# Shaping a nanobody against an actinomycete ASCH domain

A protein surface made of short helices and loops poses a problem of fit. A binder must cover exposed hydrocarbon and supply partners for backbone polar groups, without crowding the target or straining its own loops. Here the target is an ASCH domain-containing protein from Actinomycetes, and the binder is a 114-residue nanobody. All structures and binding outcomes described come from computation, not measurement.

Target sequence: MTDVRALTIRQPWAALIAHGTKRVENRTWGTAWRDTLLIHAAKQADPYPASVTLVDGADVRSSIIAVATLADIHVCNGKCSPWAEAGCHHWVLSDVRPLAEPVLCKGAQGLWRPHLTQDARRDLHIDFPEGDQSDD

Starting nanobody: QVQLVETGGGLVQPGGSLRLSCTASGFDLSDYLMTWYRQAPGKQRELVAVINIDGSRKNYTDSVRGRFTISRDNTKNMVYLQMNSLKPEDTAVYYCNVLGSKSWGQGTQVTVSS

Predicted complex (target, then binder):
Amino acid sequence: MTDVRALTIRQPWAALIAHGTKRVENRTWGTAWRDTLLIHAAKQADPYPASVTLVDGADVRSSIIAVATLADIHVCNGKCSPWAEAGCHHWVLSDVRPLAEPVLCKGAQGLWRPHLTQDARRDLHIDFPEGDQSDD
Amino acid sequence: QVQLVETGGGLVQPGGSLRLSCTASGFDLSDYLMTWYRQAPGKQRELVAVINIDGSRKNYTDSVRGRFTISRDNTKNMVYLQMNSLKPEDTAVYYCNVLGSKSWGQGTQVTVSS
């Protein structure tokens, strides 16, 4: 059984992961869990200048917008990435795939388990680690 | 080690010009949207300009539009801010950063006074 989890991130930072090059997310806590992580755009956005419209997809809310791998979590002085803040847990993402169509759903705090239909799980390509049902 | 260093600030008379430079080390600037912010004494840091990864799209806060130009040279790992028609209200410490980063360098002081 694939243990897929999601992390809710306010815009425009979620879109910078999905469509840009942001690969480190800062959190005050960590986890030993490492697997497929869905990137969820929060209902609420962080304040940023409305005149800055250079981040594609930053207007998407309350939706899963990308699939990633949670590859590592570590703490350092912030020198590992221009995104890293000193003293935070640095959640390192790899293999980021933006979705062609965002999947509308509510977010939650922390690292949460999305309620996905069988069709959604298939379309996101997340049911393969324990019994690959694809001969591709 | 990732680092951004701002240079090119100074004292200039109203109507004058300055060119600020931002040098990135420890990471490839071409992968990031880049910004200039400024902070005047007693005020919050505010966005001045932003540029996308290849420089084809740029945007500015209204108070500097038409006077300031952001540019980048990814081969030199640098970002620039050309500041023309400077006004006393442009006096601030200027910072460059990756869009959305909360890690700030020391900045470069720009002072516009007669």

Numbering runs sequentially along each chain, not by an antibody scheme. Residues belong to the nanobody unless marked as the target's. In the starting model, CDR1 reaches target T21, L54, P82 and W83, CDR2 gathers around target L54, and CDR3 touches target L16 and the loop from P82 to E85. Each design is built from and compared with the incumbent, the best sequence so far.

## Design 1: K58→M/S101→G

K58 in CDR2 only grazes target L54, while S101 in CDR3 hydrogen-bonds to the backbone of target P82. Replacing both has a strongly positive predicted effect, and this design becomes the incumbent.

Neither new residue makes much contact, but their neighbors change. The L99 backbone now bonds to target W83, the K102 backbone to that of target P82, and R57 to the backbone of target T53, while S103 loses its bond to target A84. Glycine's flexibility may let CDR3 settle against the target loop, although M58 could share the credit.

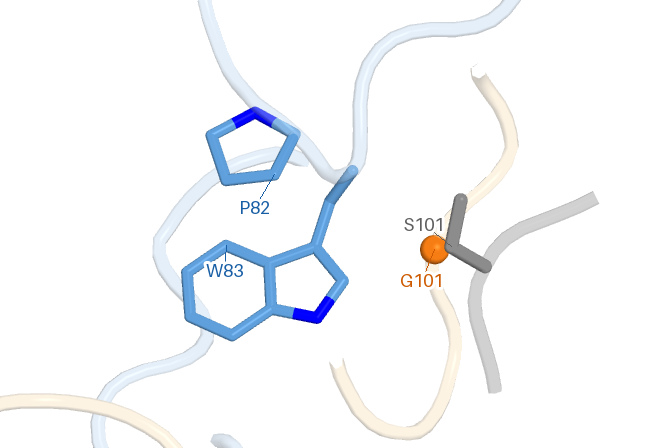
S101→G beside target P82 and W83, with the old side chain in gray, the new residue in orange and target residues in blue. Each close-up shows one of several predicted models, with close polar atoms joined by dashes; a bond that most other predictions lack is treated as absent in the text.

## Design 2: Y32→F/V50→I

Y32 in CDR1 rests on target P82 and W83, and V50 in CDR2 on target S51 and L54. The pair of substitutions underperforms in silico and is dropped.

Both replacements keep the same partners, but the L99 backbone bond to target W83 disappears. Removing a hydroxyl or adding a methylene may shift the fit; the contacts do not reveal which matters.

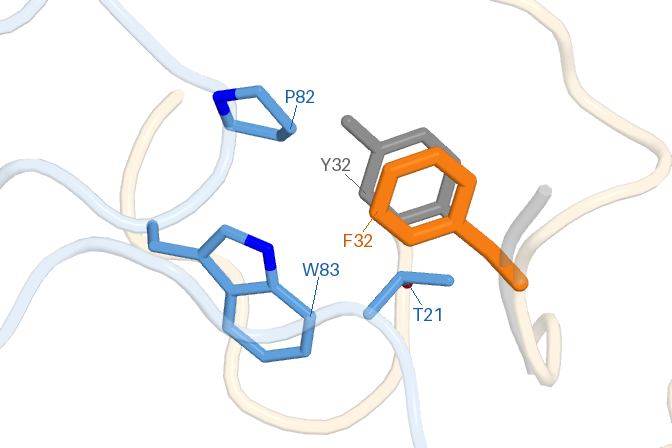
Y32→F with target T21, P82 and W83.

## Design 3: G100→F

G100 in CDR3 lies in light contact with target W13 and W83. Phenylalanine here is predicted to destabilize the complex severely, so glycine stays.

The ring reaches target P12, W13, L16, Y48 and T53, yet the hydrogen bonds from R57 to target T53 and from L99 to target W83 are lost. It probably makes room by displacing its neighbors. More packing at one position need not improve the whole interface.

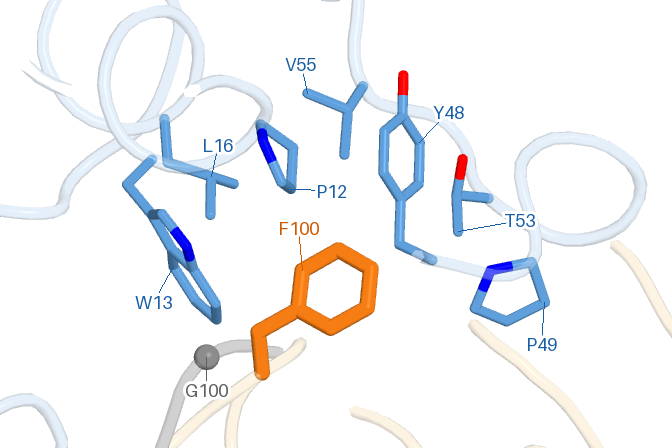
G100→F among target P12, W13, L16, Y48 and T53.

## Design 4: L33→S/N52→Q

L33 in CDR1 packs against target L54, which N52 in CDR2 only brushes. The predicted effect is strongly negative, and neither substitution is kept.

Q52 and N59 gain hydrogen bonds to the target backbone, at L54 and S51 respectively. However, S33 has no lasting contact, and L99 loses its hold on target L16 and W83. New polar bonds may be poor compensation for uncovering a hydrophobic side chain.

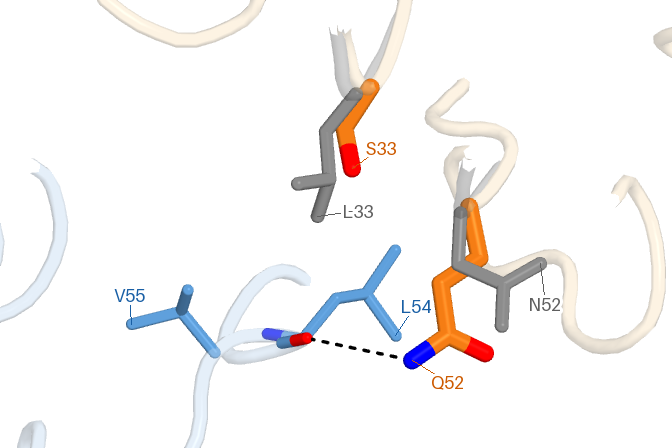
L33→S/N52→Q near target L54 and V55.

## Design 5: R57→W

R57 in CDR2 lies against target L54 and hydrogen-bonds to the backbone of target T53. With tryptophan in its place, the design underperforms badly in silico and is discarded.

The model yields no reliable binding arrangement. Arginine combines a flexible hydrocarbon stem with a charged, hydrogen-bonding tip, and a rigid indole presumably cannot fill both roles.

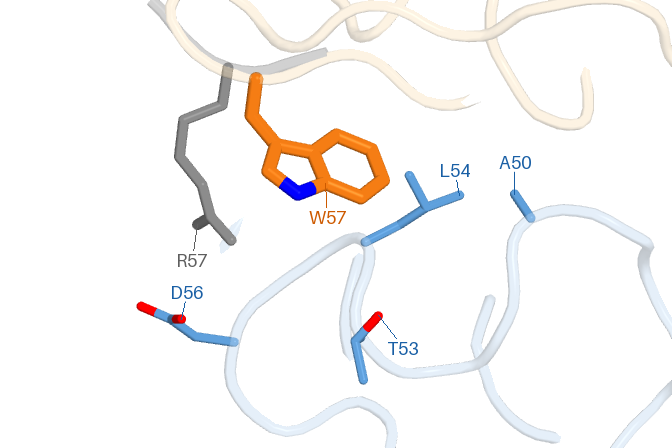
R57→W with target A50, T53, L54 and D56.

## Design 6: Y32→R/L33→S

These adjacent CDR1 residues touch different patches: Y32 covers target P82 and W83, and L33 covers target L54. Changing both is predicted to destabilize the complex greatly, and the incumbent stands.

R32 retains only target W83, and S33 again finds no steady partner. D31 and R57 lose their hydrogen bonds to target T21 and T53. Both designs containing S33 fare poorly, which suggests that leucine matters, though neither isolates it.

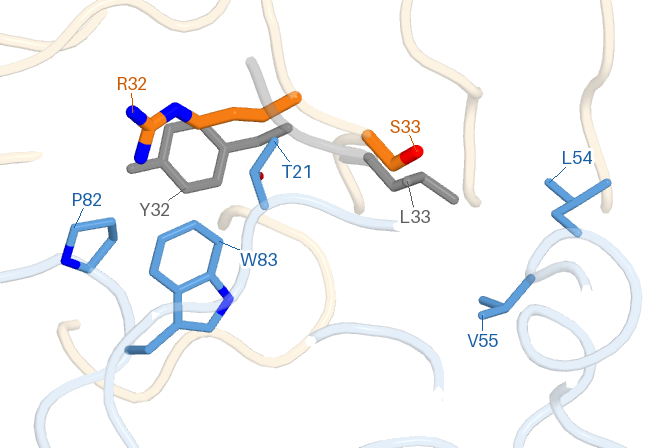
Y32→R/L33→S with target T21, L54, V55, P82 and W83.

## Design 7: N52→S/G101→S

N52 skims target L54, and G101 skims target P82 and W83. Serine at both positions has a large negative predicted effect and is not retained.

S101 recovers its original bond to target P82, and K102 forms a salt bridge with target E85. The backbone bonds that L99 and K102 gained in design 1 vanish, as does L99's packing on target L16. This reversal suggests that serine at 101 favors a poorer loop arrangement, although S52 may contribute.

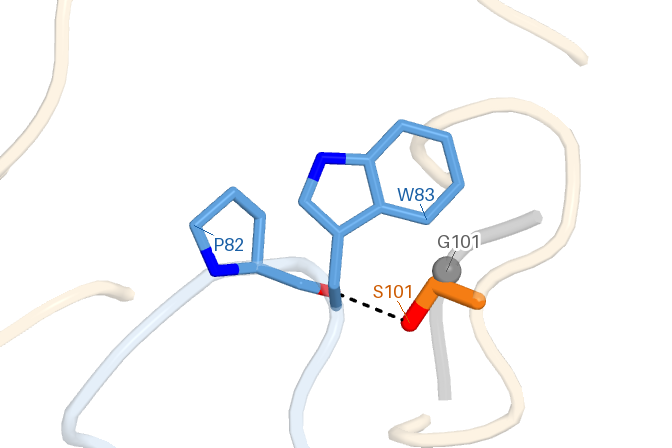
G101→S next to target P82 and W83.

## Design 8: G101→F

With no side chain, G101 leaves target P82 and W83 almost untouched. Phenylalanine outperforms it in silico and is carried into a new incumbent.

The ring packs on both target residues, and L99 gains target W13 and S51, while V2 and F27 release target P82. Aromatic faces pair well with proline and tryptophan rings, which probably explains the gain. The same substitution fares very differently at position 100, only a residue away.

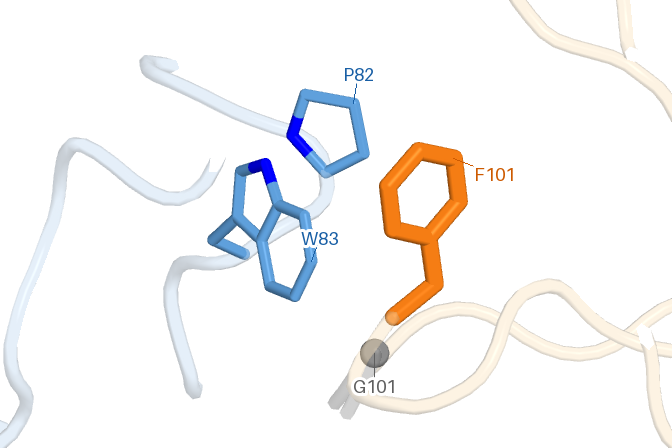
G101→F alongside target P82 and W83.

## Design 9: I51→R/F101→W

I51 in CDR2 has only marginal contact with target L54, whereas F101 sits on target P82 and W83. Together the substitutions are predicted to stabilize the complex, and both join the incumbent.

W101 keeps the same partners, and R51 remains peripheral. Some contacts lapse, including N59 with target T53 and L99 with target L16. The broader indole may cover the target loop better, but the contacts do not establish this, and R51's contribution cannot be separated.

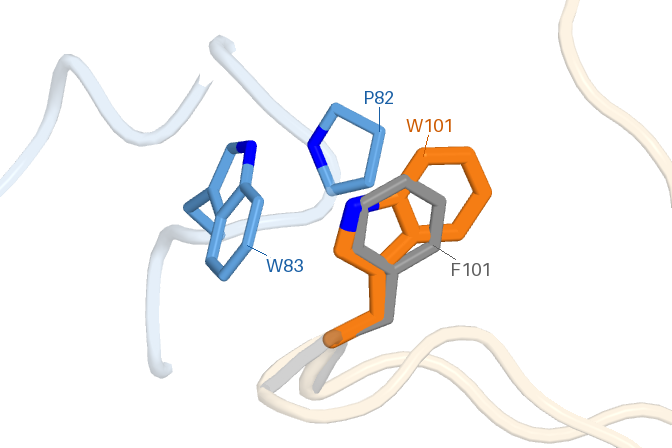
F101→W with target P82 and W83.

## Design 10: W101→T

W101 packs against target P82 and W83. The predicted effect of threonine is sharply negative, so tryptophan remains.

No dependable pose emerges. A small, branched, polar residue plausibly offers neither the surface of an aromatic ring nor the backbone freedom of glycine.

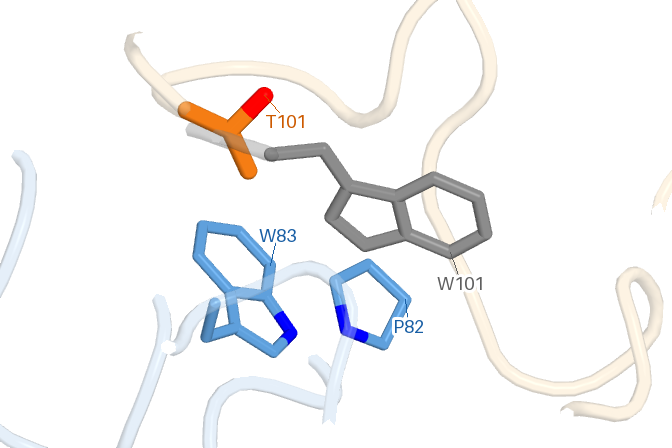
W101→T beside target P82 and W83.

## Design 11: L99→I/W101→S

In CDR3, L99 contacts target W13 and S51, while W101 contacts target P82 and W83. This design underperforms by a wide margin in silico and is set aside.

The model cannot place the nanobody with confidence. Losing the ring at 101 could be sufficient explanation, so little can be concluded about isoleucine at 99.

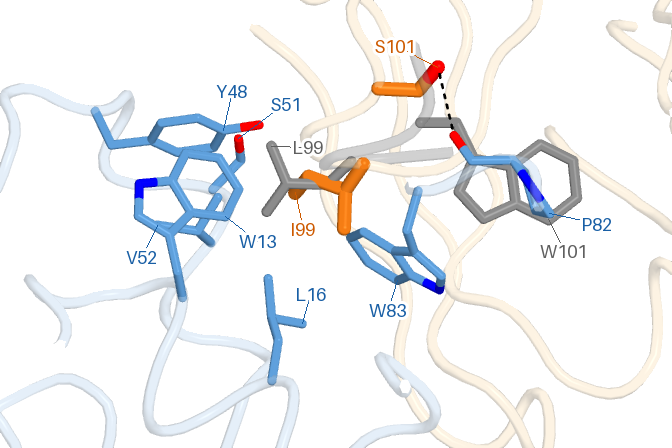
L99→I/W101→S with target W13, L16, S51, P82 and W83.

## Design 12: N52→M/L99→Y

In the incumbent, N52 packs on target L54, and L99 on target W13 and S51. The larger side chains are predicted to destabilize the complex substantially, and neither is adopted.

M52 keeps its partner. Y99 still touches target W13 but exchanges target S51 for L54. Tyrosine may be too long to sit where leucine does, although methionine could also be responsible.

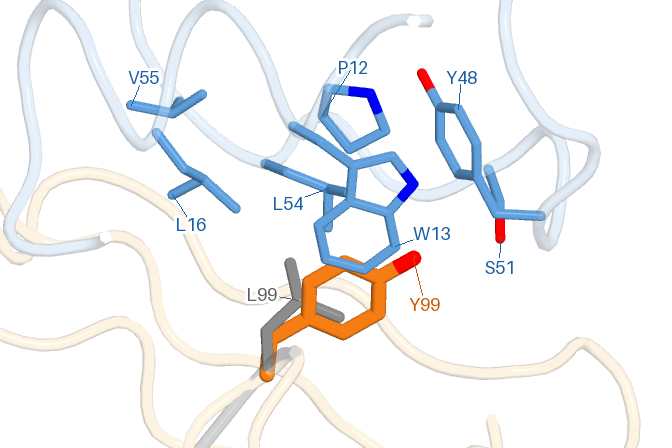
L99→Y among target W13, L16, Y48, S51 and L54.

## Design 13: N52→S/M58→T

N52 rests against target L54, and M58 barely reaches it. The predicted effect is essentially neutral, leaving the incumbent in place.

Both new residues touch target L54 only lightly, and R57 gains a hydrogen bond to its backbone. These positions appear to tolerate small polar residues, which points further toward S101 as the liability in design 7.

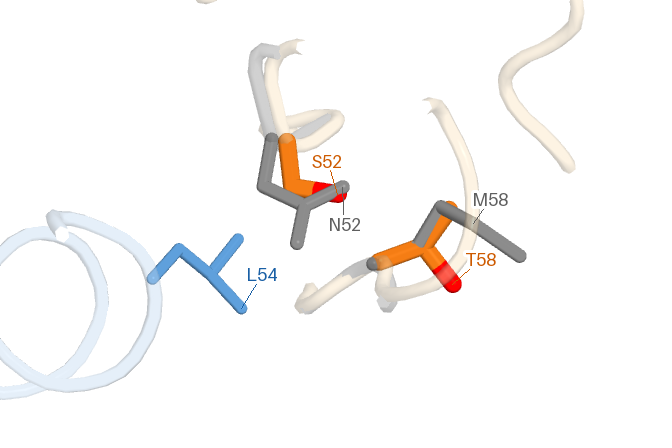
N52→S/M58→T near target L54.

## Design 14: Y32→T/W101→L

Y32 now lies against target T21, while W101 covers target P82 and W83. Removing both rings has a strongly negative predicted effect, and the design is dropped.

The binding arrangement becomes uncertain. Leucine preserves hydrophobicity at 101 but lacks a flat face, which may matter; the simultaneous loss of Y32 prevents a firm assignment.

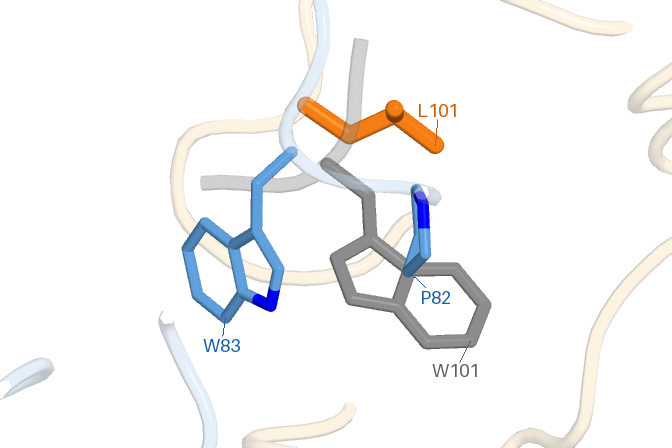
W101→L with target P82 and W83.

## Design 15: L99→K/W101→T

L99 supplies the packing on target W13 and S51, and W101 that on target P82 and W83. The doubly substituted nanobody underperforms heavily in silico, and the incumbent is unchanged.

No credible pose is found. Because T101 alone has a similar result, this design says little about lysine at 99.

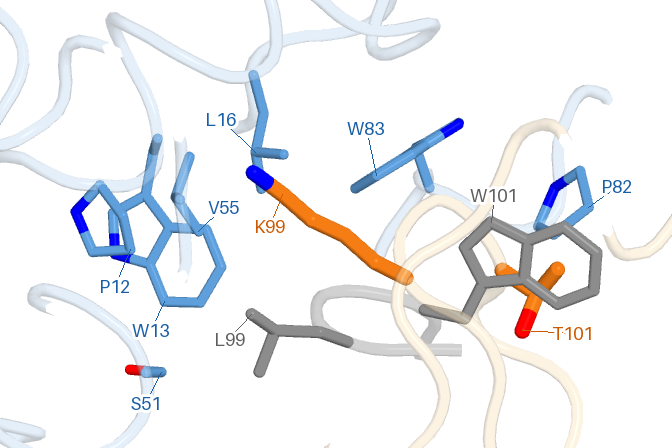
L99→K/W101→T laid onto the earlier design's pose, with target W13, L16, S51, P82 and W83.

## Design 16: N59→P/L99→R

N59 in CDR2 touches target A50 and L54, and L99 touches target W13 and S51. These substitutions are predicted to destabilize the complex severely and are discarded.

The model again settles on no reliable pose. Proline removes a backbone NH and may distort CDR2, while arginine brings charge to a largely nonpolar patch. Either could account for the loss.

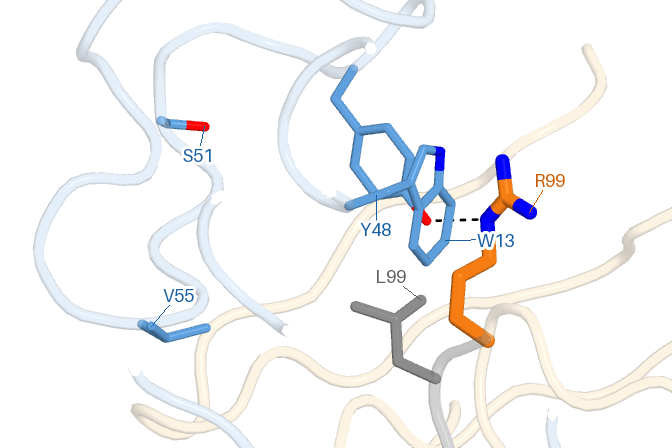
L99→R with target W13, Y48, S51 and V55.

## Design 17: G100→E/S103→D

G100 lightly contacts target W13 and W83, and S103, also in CDR3, grazes target P82. The predicted effect of the acidic pair is large and negative, so neither is kept.

There is no trustworthy pose to inspect. Glutamate may crowd position 100, as phenylalanine appears to, and burying either carboxylate would carry a desolvation cost.

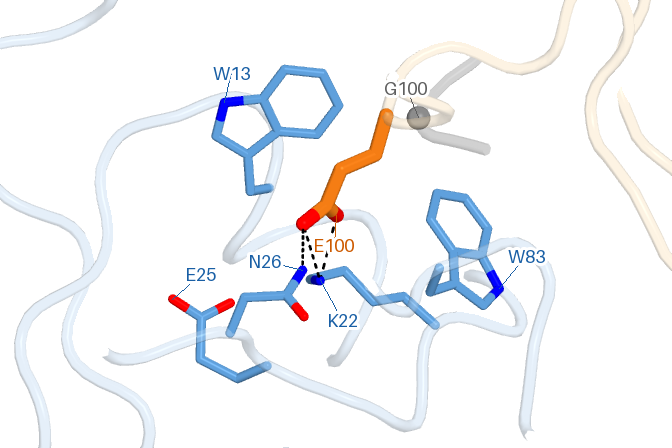
G100→E with target W13, K22, E25, N26 and W83.

## The resulting nanobody

Design 9 is the best overall. It carries I51→R/K58→M/S101→W, far outperforms the starting nanobody in silico, and has a confidently modelled interface.

Final sequence: QVQLVETGGGLVQPGGSLRLSCTASGFDLSDYLMTWYRQAPGKQRELVAVRNIDGSRMNYTDSVRGRFTISRDNTKNMVYLQMNSLKPEDTAVYYCNVLGWKSWGQGTQVTVSS

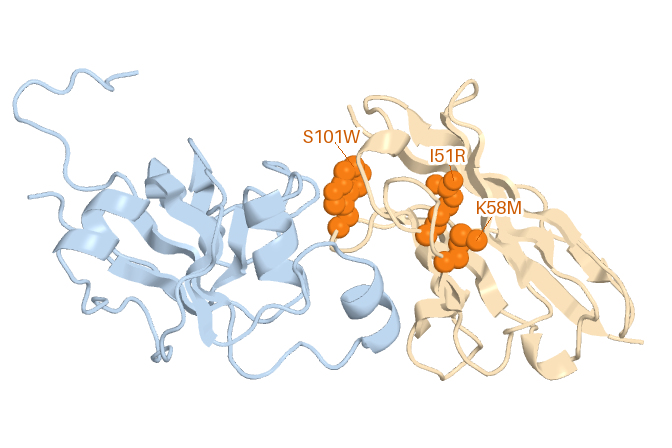
The final complex, with the target in pale blue, the nanobody in pale orange and side chains that differ from the start as orange spheres.

## What the target asks of a binder

The predictions favor an aromatic residue at 101 against target P82 and W83, the best design using tryptophan. Glycine is workable there, but designs that introduce serine, threonine or leucine fare poorly. Beside it, the models favor glycine at 100 and leucine at 99 against target W13 and S51, though L99 is never changed alone. K102 extends this surface by bonding to the backbone of target P82 and packing on target A84 and E85.

The other main patch is target L54, surrounded by L33, V50, N52, R57 and N59. The predictions favor arginine over tryptophan at 57 and, less conclusively, leucine at 33 and tyrosine at 32, the latter against target T21. Positions 52 and 58 appear more forgiving, and the value of R51 is unresolved.

The changes to avoid, on this computed evidence, are bulk at 100, charge at 99 or 100, and small polar residues at 33 or 101. Added hydrogen bonds or salt bridges do not rescue designs that give up the surrounding fit.